Mutating an antibody Fv against a Clostridium botulinum mobilization protein

The antibody covered a surface near the C-terminus of the Clostridium botulinum mobilization protein, made of two helical stretches and the loop between them. Aliphatic side chains were interspersed there with charged and polar ones. All structures and binding changes described here came from computer modelling of the interface, not from experiment.

Target sequence: MCTNLTKTCVFRVSEKEKKDINKKAESNNLKPSEYLRKKVLEPNMNTINDLLDLRELYIKENIDITFLNKVIADLLNLQK

Starting antibody: VH: EVKLVESGGDLVKPGGSLKLSCAASGFTFSSYNMSWVRQTPDKRLEWVATINADGDVKYYPDSVKGRFTISRDNAKNTLYLQIDSLKSEDTAIYFCARGQVGLEWDYWGQGTSVTVSS VL: DIVMTQSPATLSVTPGDRVSLSCRASQTILNDVHWYQQKSHESPRLLIKFATTLMSGIPSRFSGSGSGSDFTLSINSVEPEDVGVYYCQNSLYLPATFGGGTKLEIK

This is the structural model for those sequences.
């Protein structure tokens, strides 16, 4: 199934803010609209991904992940 | 050889209390998280408590929180479960289980039977 | 709480059959599922941890697959000694929860 983006959200920014958004989008290889959508809708994903990387290291080193899993689970529940 | 031996299961009345013990040998007990997992008569498995290696962090499901207390004595290589305010739904075989990195258990004891009946 | 749904409830097979046991979590649990075997009058035995990692001493005919919310335990050629109940278990979310089990029996 193809997911189409068919609706528009509009908001006003300063000229400086627009330049900052454009620079950040470019450094992530994203269009400004794609970048803004990602940051607004998925604000915790960078943190979750960093914690998942840490968890992989802990599993490899045989370190207890019970507390780390609780934090990851709580963050995943916030994304729902 | 890793060995876990539970004891202290009994027949008790509702509202009563029990203390279960698990004697551990064949591994460095103080380096492992330990848990209690129970199996009810219908063969369902239910996690009921976990304690970290040092003994200072404890986890329980809401179904037993406030009634069950997990503890350990690392000098005696023994895990404990204090069970208070017993209910008929606490009837089960209680297993002592050794944790891996998380809540997965590579060695289990034989279990000790707790029956709560009027 | 995460509900772990196992199917079928009972699986009757002939030795040598390839079998697959299903486990579904009520929401994504990453790869934090573990599989246990319990033979009659015995304690559970950990077969597979983290969806796919076979424990030392477990026969290679056992394997695990899946991620997210759908997981499978496979036995590529069932032996008579494999009779028992198989449980899956979530460890990402507290409380840790088990499925209701799949009973494997020989025809």
């Amino acid at each position: 199934m193809c997911t189409n983006l068919t609706k528009t959200c509009v908001f006003r920014v300063s000229e400086k803010e627009k330049k900052d958004i454009n620079k950040k989008a470019e450094s992530n290889n994203l269009k400004p609209s794609e970048y803004l959508r990602k940051k607004v809708l998925e604000p915790n994903m960078n943190t979750i991904n960093d914690l998942l990387d840490l968890r992989e290291l802990y599993i490899k080193e045989n370190i207890d992940i019970t507390f780390l899993n609780k934090v990851i689970a709580d963050l995943l529940n916030l994304q729902k | 050889e890793v060995k876990l031996v539970e004891s202290g299961g009994d027949l008790v009345k509702p509202g009563g209390s029990l203390k279960l013990s698990c004697a551990a040998s064949g591994f460095t007990f103080s380096s492992y998280n330990m848990s209690w997992v129970r199996q009810t008569p219908d063969k369902r498995l239910e996690w009921v408590a976990t304690i970290n290696a040092d003994g200072d962090v404890k986890y329980y499901p809401d179904s037993v929180k406030g009634r069950f207390t997990i503890s350990r004595d690392n000098a005696k290589n023994t895990l404990y479960l204090q069970i208070d305010s017993l209910k008929s739904e606490d009837t089960a075989i209680y297993f002592c289980a050794r944790g891996q990195v998380g809540l997965e258990w590579d060695y289990w004891g034989q279990g000790t039977s707790v029956t709560v009946s009027s | 709480d995460i509900v772990m749904t196992q199917s079928p409830a009972t699986l009757s097979v002939t030795p040598g059959d390839r079998v697959s046991l299903s486990c579904r979590a009520s929401q994504t649990i990453l790869n934090d599922v573990h599989w246990y075997q319990q033979k009659s009058h015995e304690s559970p035995r950990l077969l597979i941890k983290f969806a796919t990692t076979l424990m030392s001493g477990i026969p290679s005919r056992f394997s695990g697959s899946g991620s997210g919310s759908d997981f499978t335990l496979s036995i590529n050629s069932v032996e008579p000694e494999d009779v028992g109940v198989y449980y899956c278990q979530n460890s990402l979310y507290l409380p840790a929860t088990f499925g209701g089990g799949t009973k494997l029996e020989i025809k």

Numbering is sequential along each chain. Antibody residues carry the label VH or VL, and unlabelled residues belong to the target. At the outset, VH lay over the loop around I65 and the adjoining T66, while VL reached from R55 across N69 to K80. Each variant was built from and compared with the current lead, initially the starting antibody.

1. The first variant combined VH Y59D in CDR-H2 with VL Y93F in CDR-L3. The original tyrosines rested on T66 and A73, respectively. The pair was predicted to be harmless but no real advance, and the lead was unchanged. The aspartate formed a salt bridge with K70, and the phenylalanine touched A73, L76 and N77. These gains may have merely offset the lost packing on T66.

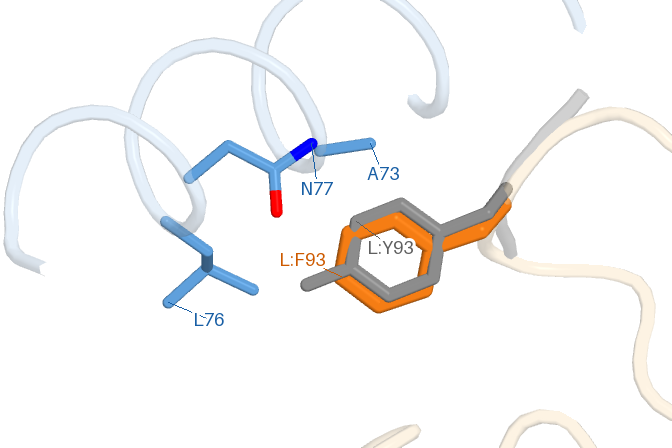
VL Y93F beside A73, L76 and N77, with the old side chain gray, the new one orange and target residues blue. Here and below, any dashes link polar atoms that lie close in one sampled model; the description keeps to bonds found in a majority of the models.

2. VL L30I changed a CDR-L1 leucine that grazed L52, R55, I72 and L76, and VL S91G removed a serine that skimmed N69. The modelled interface improved, and this variant became the current lead. The isoleucine settled against L52, while the glycine backbone hydrogen-bonded to N69. A better-fitting branched side chain or a closer backbone approach could explain the gain.

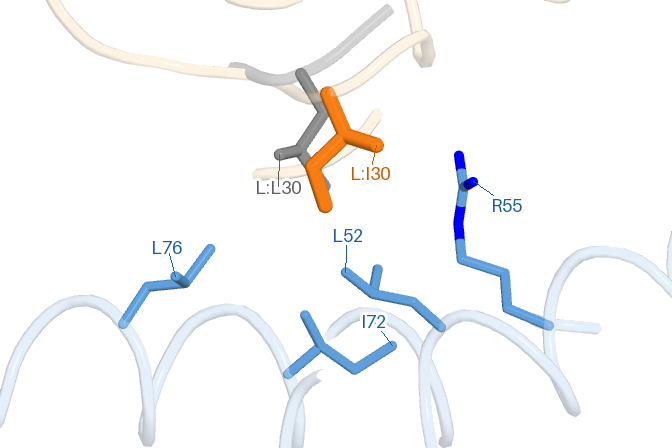
VL L30I among L52, R55, I72 and L76.

3. VH G102 in CDR-H3, in faint contact with I65 and T66, became serine, and VL Y93, on A73, became leucine. The predicted effect was negative. The serine packed on I65 and hydrogen-bonded to T66, the leucine retained A73, and VL T28 reached L78. However, hydrogen bonds from VL Q27 to N77 and VL G91 to N69 disappeared, suggesting that the local gains cost VL some of its fit.

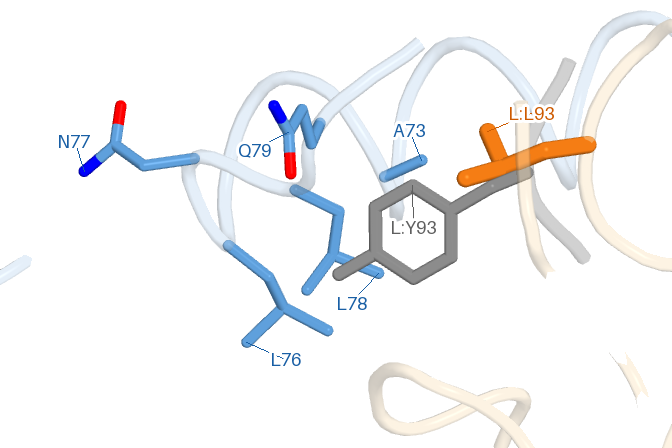
VL Y93L near A73, L76, N77 and L78.

4. VL L92N and VL Y93F altered neighboring residues that lay against N69 and A73. By the model, this variant was far less likely to bind, and no reliable pose emerged. Since the phenylalanine had been tolerated in variant 1, suspicion fell on exchanging a hydrophobic leucine for a polar amide, although that mutation was not tested alone.

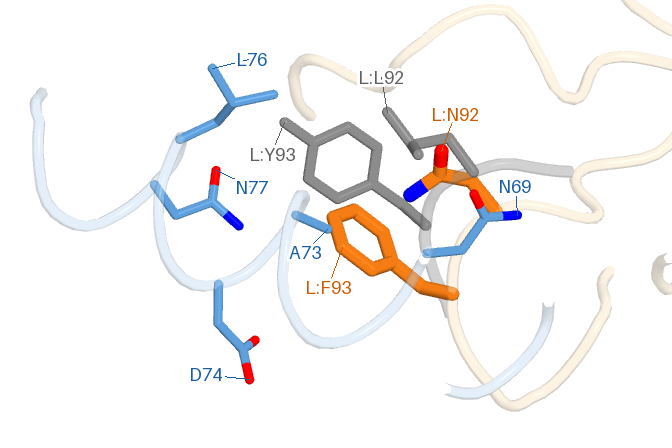
VL L92N and VL Y93F with N69, A73 and L76.

5. VH N33I replaced a CDR-H1 hydrogen-bond partner of D64. It came with VL Q27Y, at a glutamine that bonded to N77 and leaned on K80. The combination was predicted to be helpful and was carried forward. The isoleucine packed against D64. The tyrosine lay on L76 and K80 and hydrogen-bonded to the L76 backbone, and VL T28 also met L76. Burying more nonpolar surface probably outweighed the polar contacts given up.

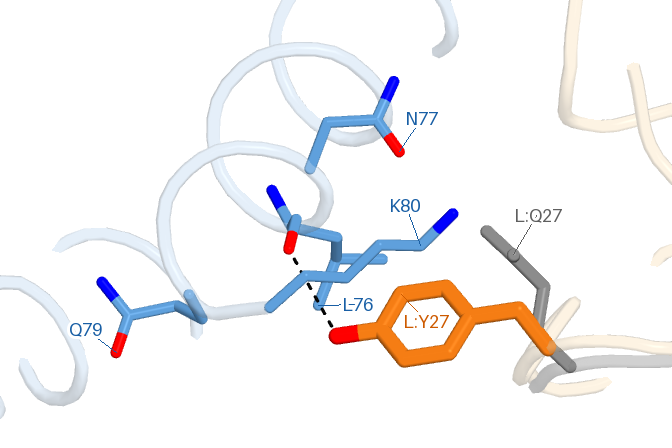
VL Q27Y beside L76, N77 and K80.

6. VH Q100N shortened a residue that only brushed N62, and VL D32N neutralized an aspartate that formed a salt bridge with R55 and a hydrogen bond with N69. The predicted effect was strongly negative, with no dependable pose. Asparagine keeps aspartate's shape but not its charge, making loss of the salt bridge the likelier cause.

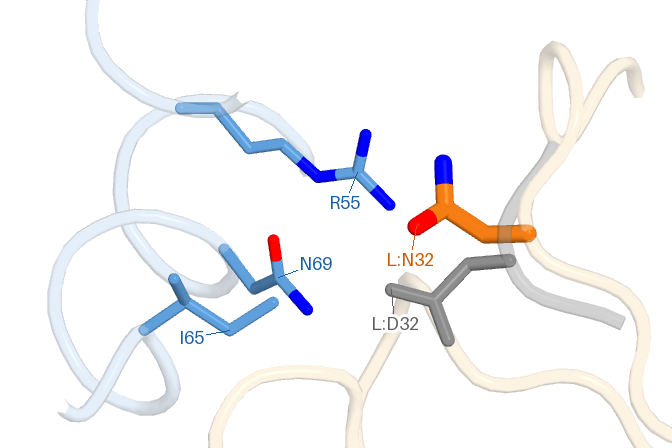
VL D32N, laid onto the earlier design's pose, with R55, I65 and N69.

7. VH Y59I removed the ring on T66. VH V101T added a hydroxyl to a residue that packed on N62, I63 and I65 and shared a backbone hydrogen bond with I65. The modelled interface deteriorated sharply. The isoleucine hardly reached T66, whereas the threonine kept all of valine's contacts. Lost ring packing may have contributed, as may the cost of burying a hydroxyl between the target's isoleucines.

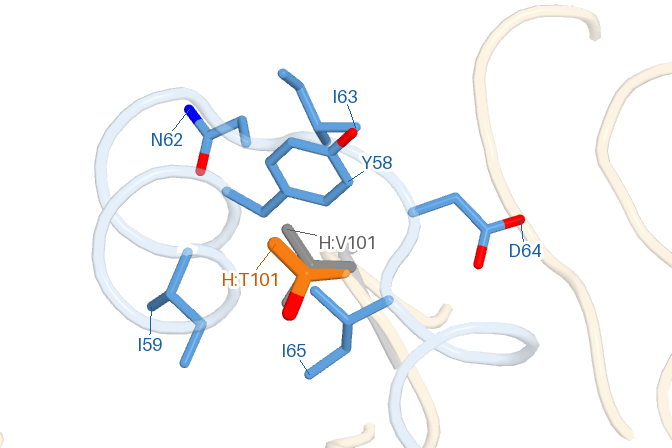
VH V101T against N62, I63 and I65.

8. VL I30L restored leucine where isoleucine touched L52 and L76, and VL D32Y put a ring in place of the partner of R55 and N69. The pair was predicted to be very harmful, and the model could not place the antibody with confidence. Leucine had been compatible with the starting complex, so the bulky, uncharged tyrosine seemed the larger problem.

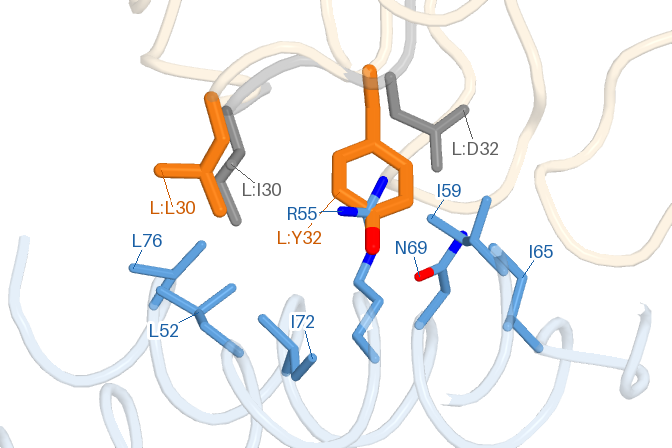
VL D32Y and VL I30L, laid onto the earlier design's pose, near L52, R55, N69 and L76.

9. VH Y59D again replaced the tyrosine on T66, now alongside VL G91N, at the glycine whose backbone bonded to N69. Binding became much less likely, by the model. This time the aspartate found no stable partner, and the asparagine only grazed N69. VH V101 gained I59 and VL Y93 gained L76, but VL Y27 and VL T28 both lost L76. A side chain in place of the glycine may have shifted the pose.

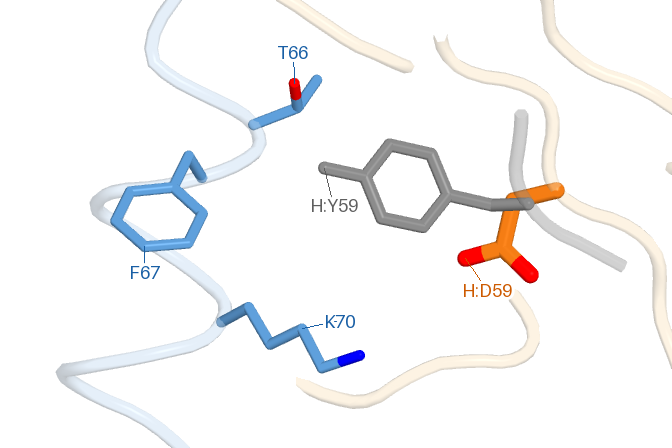
VH Y59D near T66, F67 and K70.

10. VH Y59W enlarged the ring on T66, while VL F50I removed a CDR-L2 ring that spanned I59 and I65. The modelled interface deteriorated. Tryptophan packed on F67 and K70 instead of T66, and isoleucine reached only I59. VL T28 also left L76, and VL G91 lost its bond to N69. The original rings apparently matched their sites better, though their contributions could not be separated.

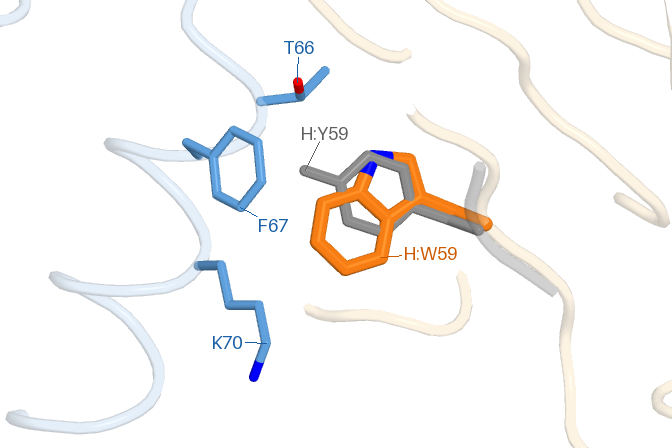
VH Y59W beside T66, F67 and K70.

11. VH G102R introduced a long, charged side chain where glycine skimmed I65 and T66, and VL I30P replaced the residue on L52 and L76. The predicted effect was severely negative, leaving no trustworthy pose from which to read contacts. Arginine may have crowded the target, or proline may have distorted CDR-L1.

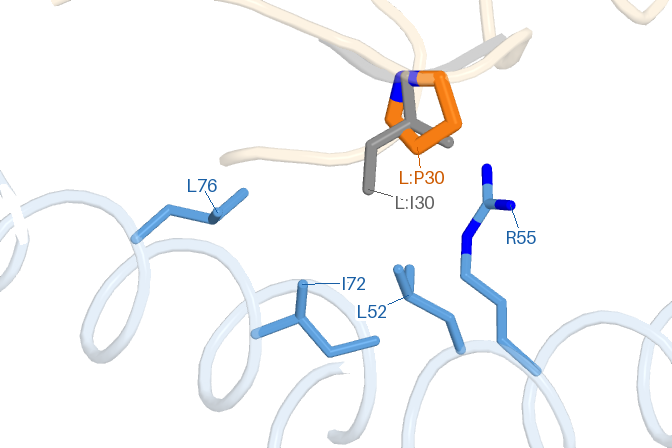
VL I30P, laid onto the earlier design's pose, with L52, R55, I72 and L76.

12. VH V101I lengthened the valine against N62, I63 and I65, and VL Y27Q reverted the tyrosine on L76 and K80. The model judged this variant less likely to bind. The isoleucine kept valine's contacts and added I59. The glutamine hydrogen-bonded to N77 and K80, but neither it nor VL T28 held L76. Coverage of that leucine seemed to matter more than bonds to polar groups nearby.

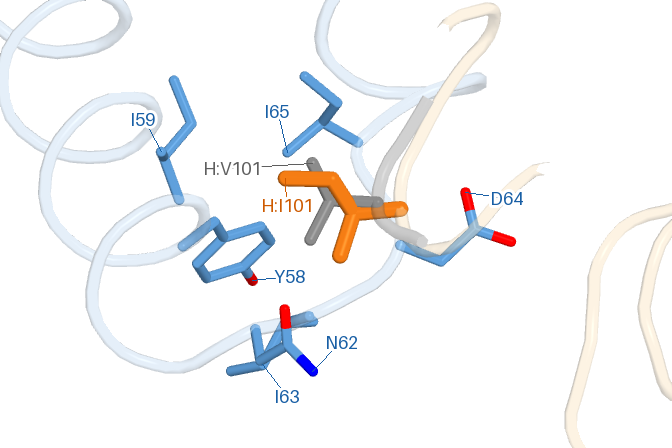
VH V101I among I59, N62, I63 and I65.

13. VH V101Y and VH G102S changed the CDR-H3 valine on N62, I63 and I65 and the glycine lightly touching I65 and T66. Together they were predicted to be harmful. The tyrosine kept the backbone bond to I65 but traded I63 for I59. The serine packed on I65 and T66 and bonded to T66, and VL L92 gained I72. As in variant 3, VL G91 lost its bond to N69, hinting that extra bulk in CDR-H3 disturbed the neighboring chain's fit.

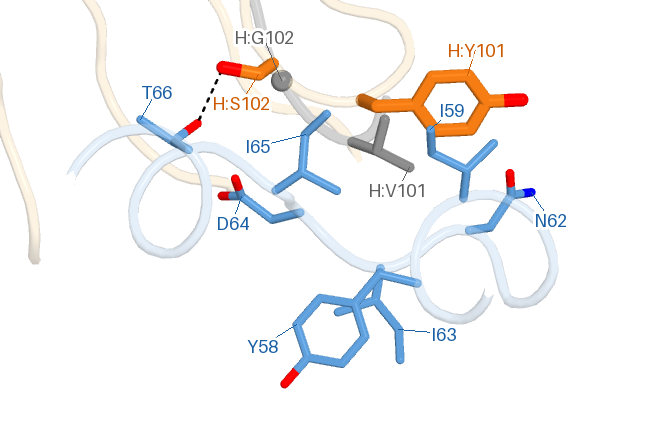
VH V101Y and VH G102S with I59, N62, I63, I65 and T66.

14. VL N31G removed a hydrogen-bond partner of R55, and VL L92F enlarged the leucine on N69. The predicted effect was negative. Glycine made no lasting contact, while phenylalanine spread over N69, I72, A73 and L76. VL Y27 and VL T28 lost their hold on L76, so the new ring may have displaced useful contacts just as the grip on R55 loosened.

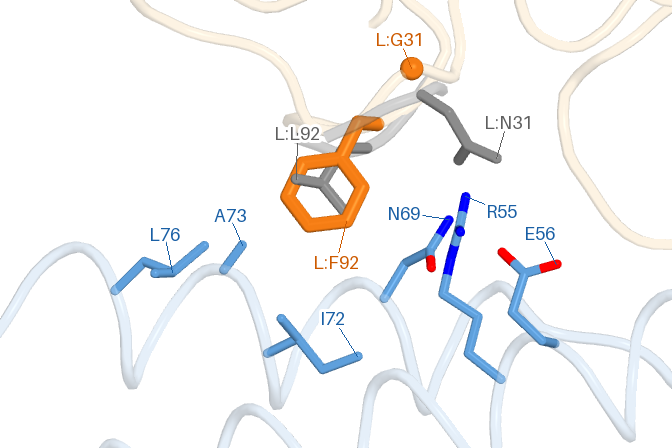
VL L92F and VL N31G near R55, N69, I72, A73 and L76.

15. VL D32M replaced the aspartate linking R55 and N69, and VL F50I replaced the ring across I59 and I65. The modelled interface deteriorated greatly. Methionine lay against R55 without either polar interaction, and isoleucine again missed I65. VL L92 picked up I72, but VL G91 lost its bond to N69. The drop exceeded that of variant 10, which shared VL F50I, consistent with a need for negative charge beside R55.

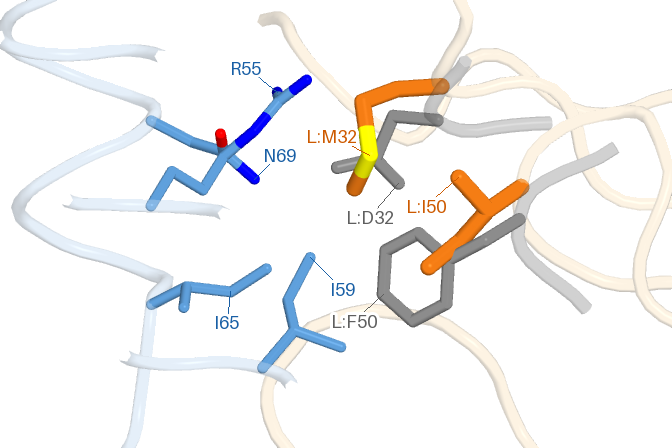
VL D32M and VL F50I with R55, I59, I65 and N69.

16. VH Q100R replaced the glutamine that brushed N62, and VL Y93F removed the hydroxyl from the ring on A73. By the model, the variant was more likely to bind, and it became the current lead. Arginine packed on N62, phenylalanine covered both A73 and L76, and VH V101 extended to I59. The long arginine may have steadied CDR-H3, while the less polar ring plausibly suited the hydrophobic helix face.

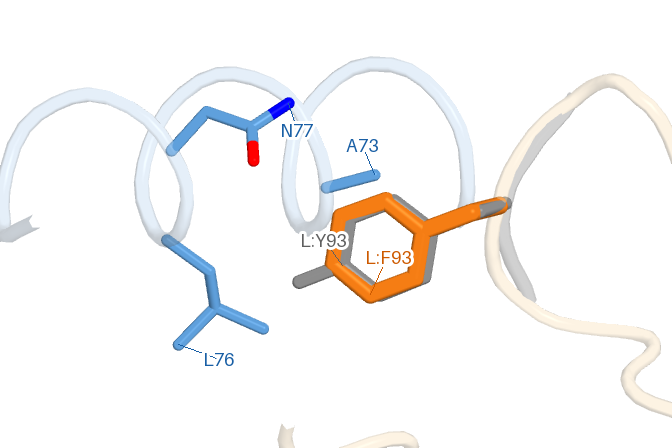
VL Y93F beside A73, L76 and N77.

17. VH Y59K replaced the tyrosine on T66, and VL Y27L replaced the one that touched L76 and K80 and bonded to the L76 backbone. This pair was predicted to be harmful. Lysine only grazed K70, a residue of like charge, and leucine retained just K80. Neither appeared to reproduce the broad contact of a ring, and leucine had no hydroxyl for the hydrogen bond.

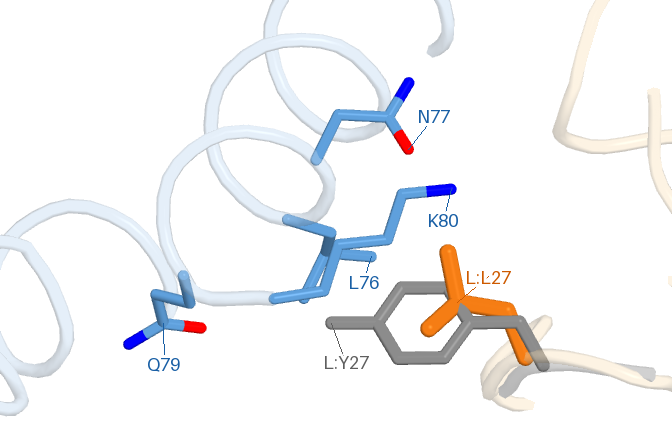
VL Y27L near L76, N77 and K80.

18. VH I33N and VL F93Y restored the starting residues at positions that packed on D64 and on A73 and L76, respectively. The predicted effect was strongly negative. Asparagine regained its hydrogen bond to D64, but tyrosine touched only A73. VH V101 also lost I63, and VL T28 lost L76. The recovered bond apparently could not make up for poorer packing at both ends of the site.

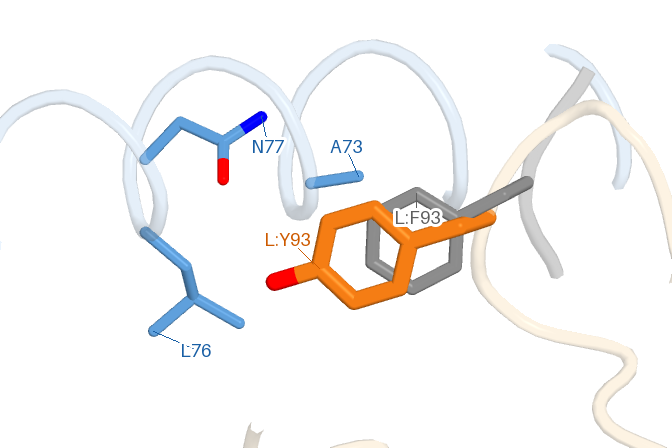
VL F93Y beside A73, L76 and N77.

The best design overall was variant 16, carrying VH N33I and Q100R with VL Q27Y, L30I, S91G and Y93F. It had a confidently modelled interface and was predicted to be far more likely to bind than the starting antibody.

Final antibody: VH: EVKLVESGGDLVKPGGSLKLSCAASGFTFSSYIMSWVRQTPDKRLEWVATINADGDVKYYPDSVKGRFTISRDNAKNTLYLQIDSLKSEDTAIYFCARGRVGLEWDYWGQGTSVTVSS VL: DIVMTQSPATLSVTPGDRVSLSCRASYTIINDVHWYQQKSHESPRLLIKFATTLMSGIPSRFSGSGSGSDFTLSINSVEPEDVGVYYCQNGLFLPATFGGGTKLEIK

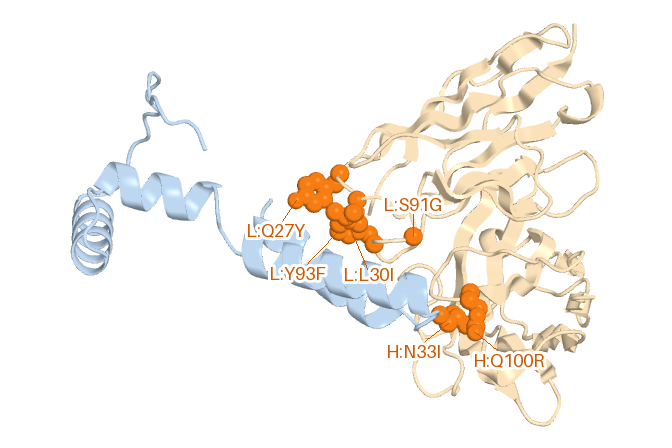
The whole final complex, with the target pale blue, the antibody pale orange and side chains that differ from the start shown as orange spheres.

Because mutations came in pairs, the preferences of single positions remained inferences. The predictions favored an aspartate at VL 32, pairing with R55 and bonding to N69, with VL N31 also engaging R55. Around L52, A73 and L76 they favored hydrophobic cover from isoleucine at VL 30, phenylalanine at VL 93 and tyrosine at VL 27, whose hydroxyl could reach the target backbone. Next to N69, leucine at VL 92 and glycine at VL 91 fared best.

Around the target's loop, the predictions favored valine at VH 101, nestled against I59, I63 and I65 with its backbone bonded to I65, and glycine at VH 102. Phenylalanine at VL 50 bridged I59 and I65, tyrosine at VH 59 covered T66, and isoleucine at VH 33 and arginine at VH 100 packed on D64 and N62. The predictions argued against removing the negative charge beside R55, adding bulk at the glycines, putting polar side chains at VH 101 or VL 92, and uncovering L76 in exchange for new contacts elsewhere.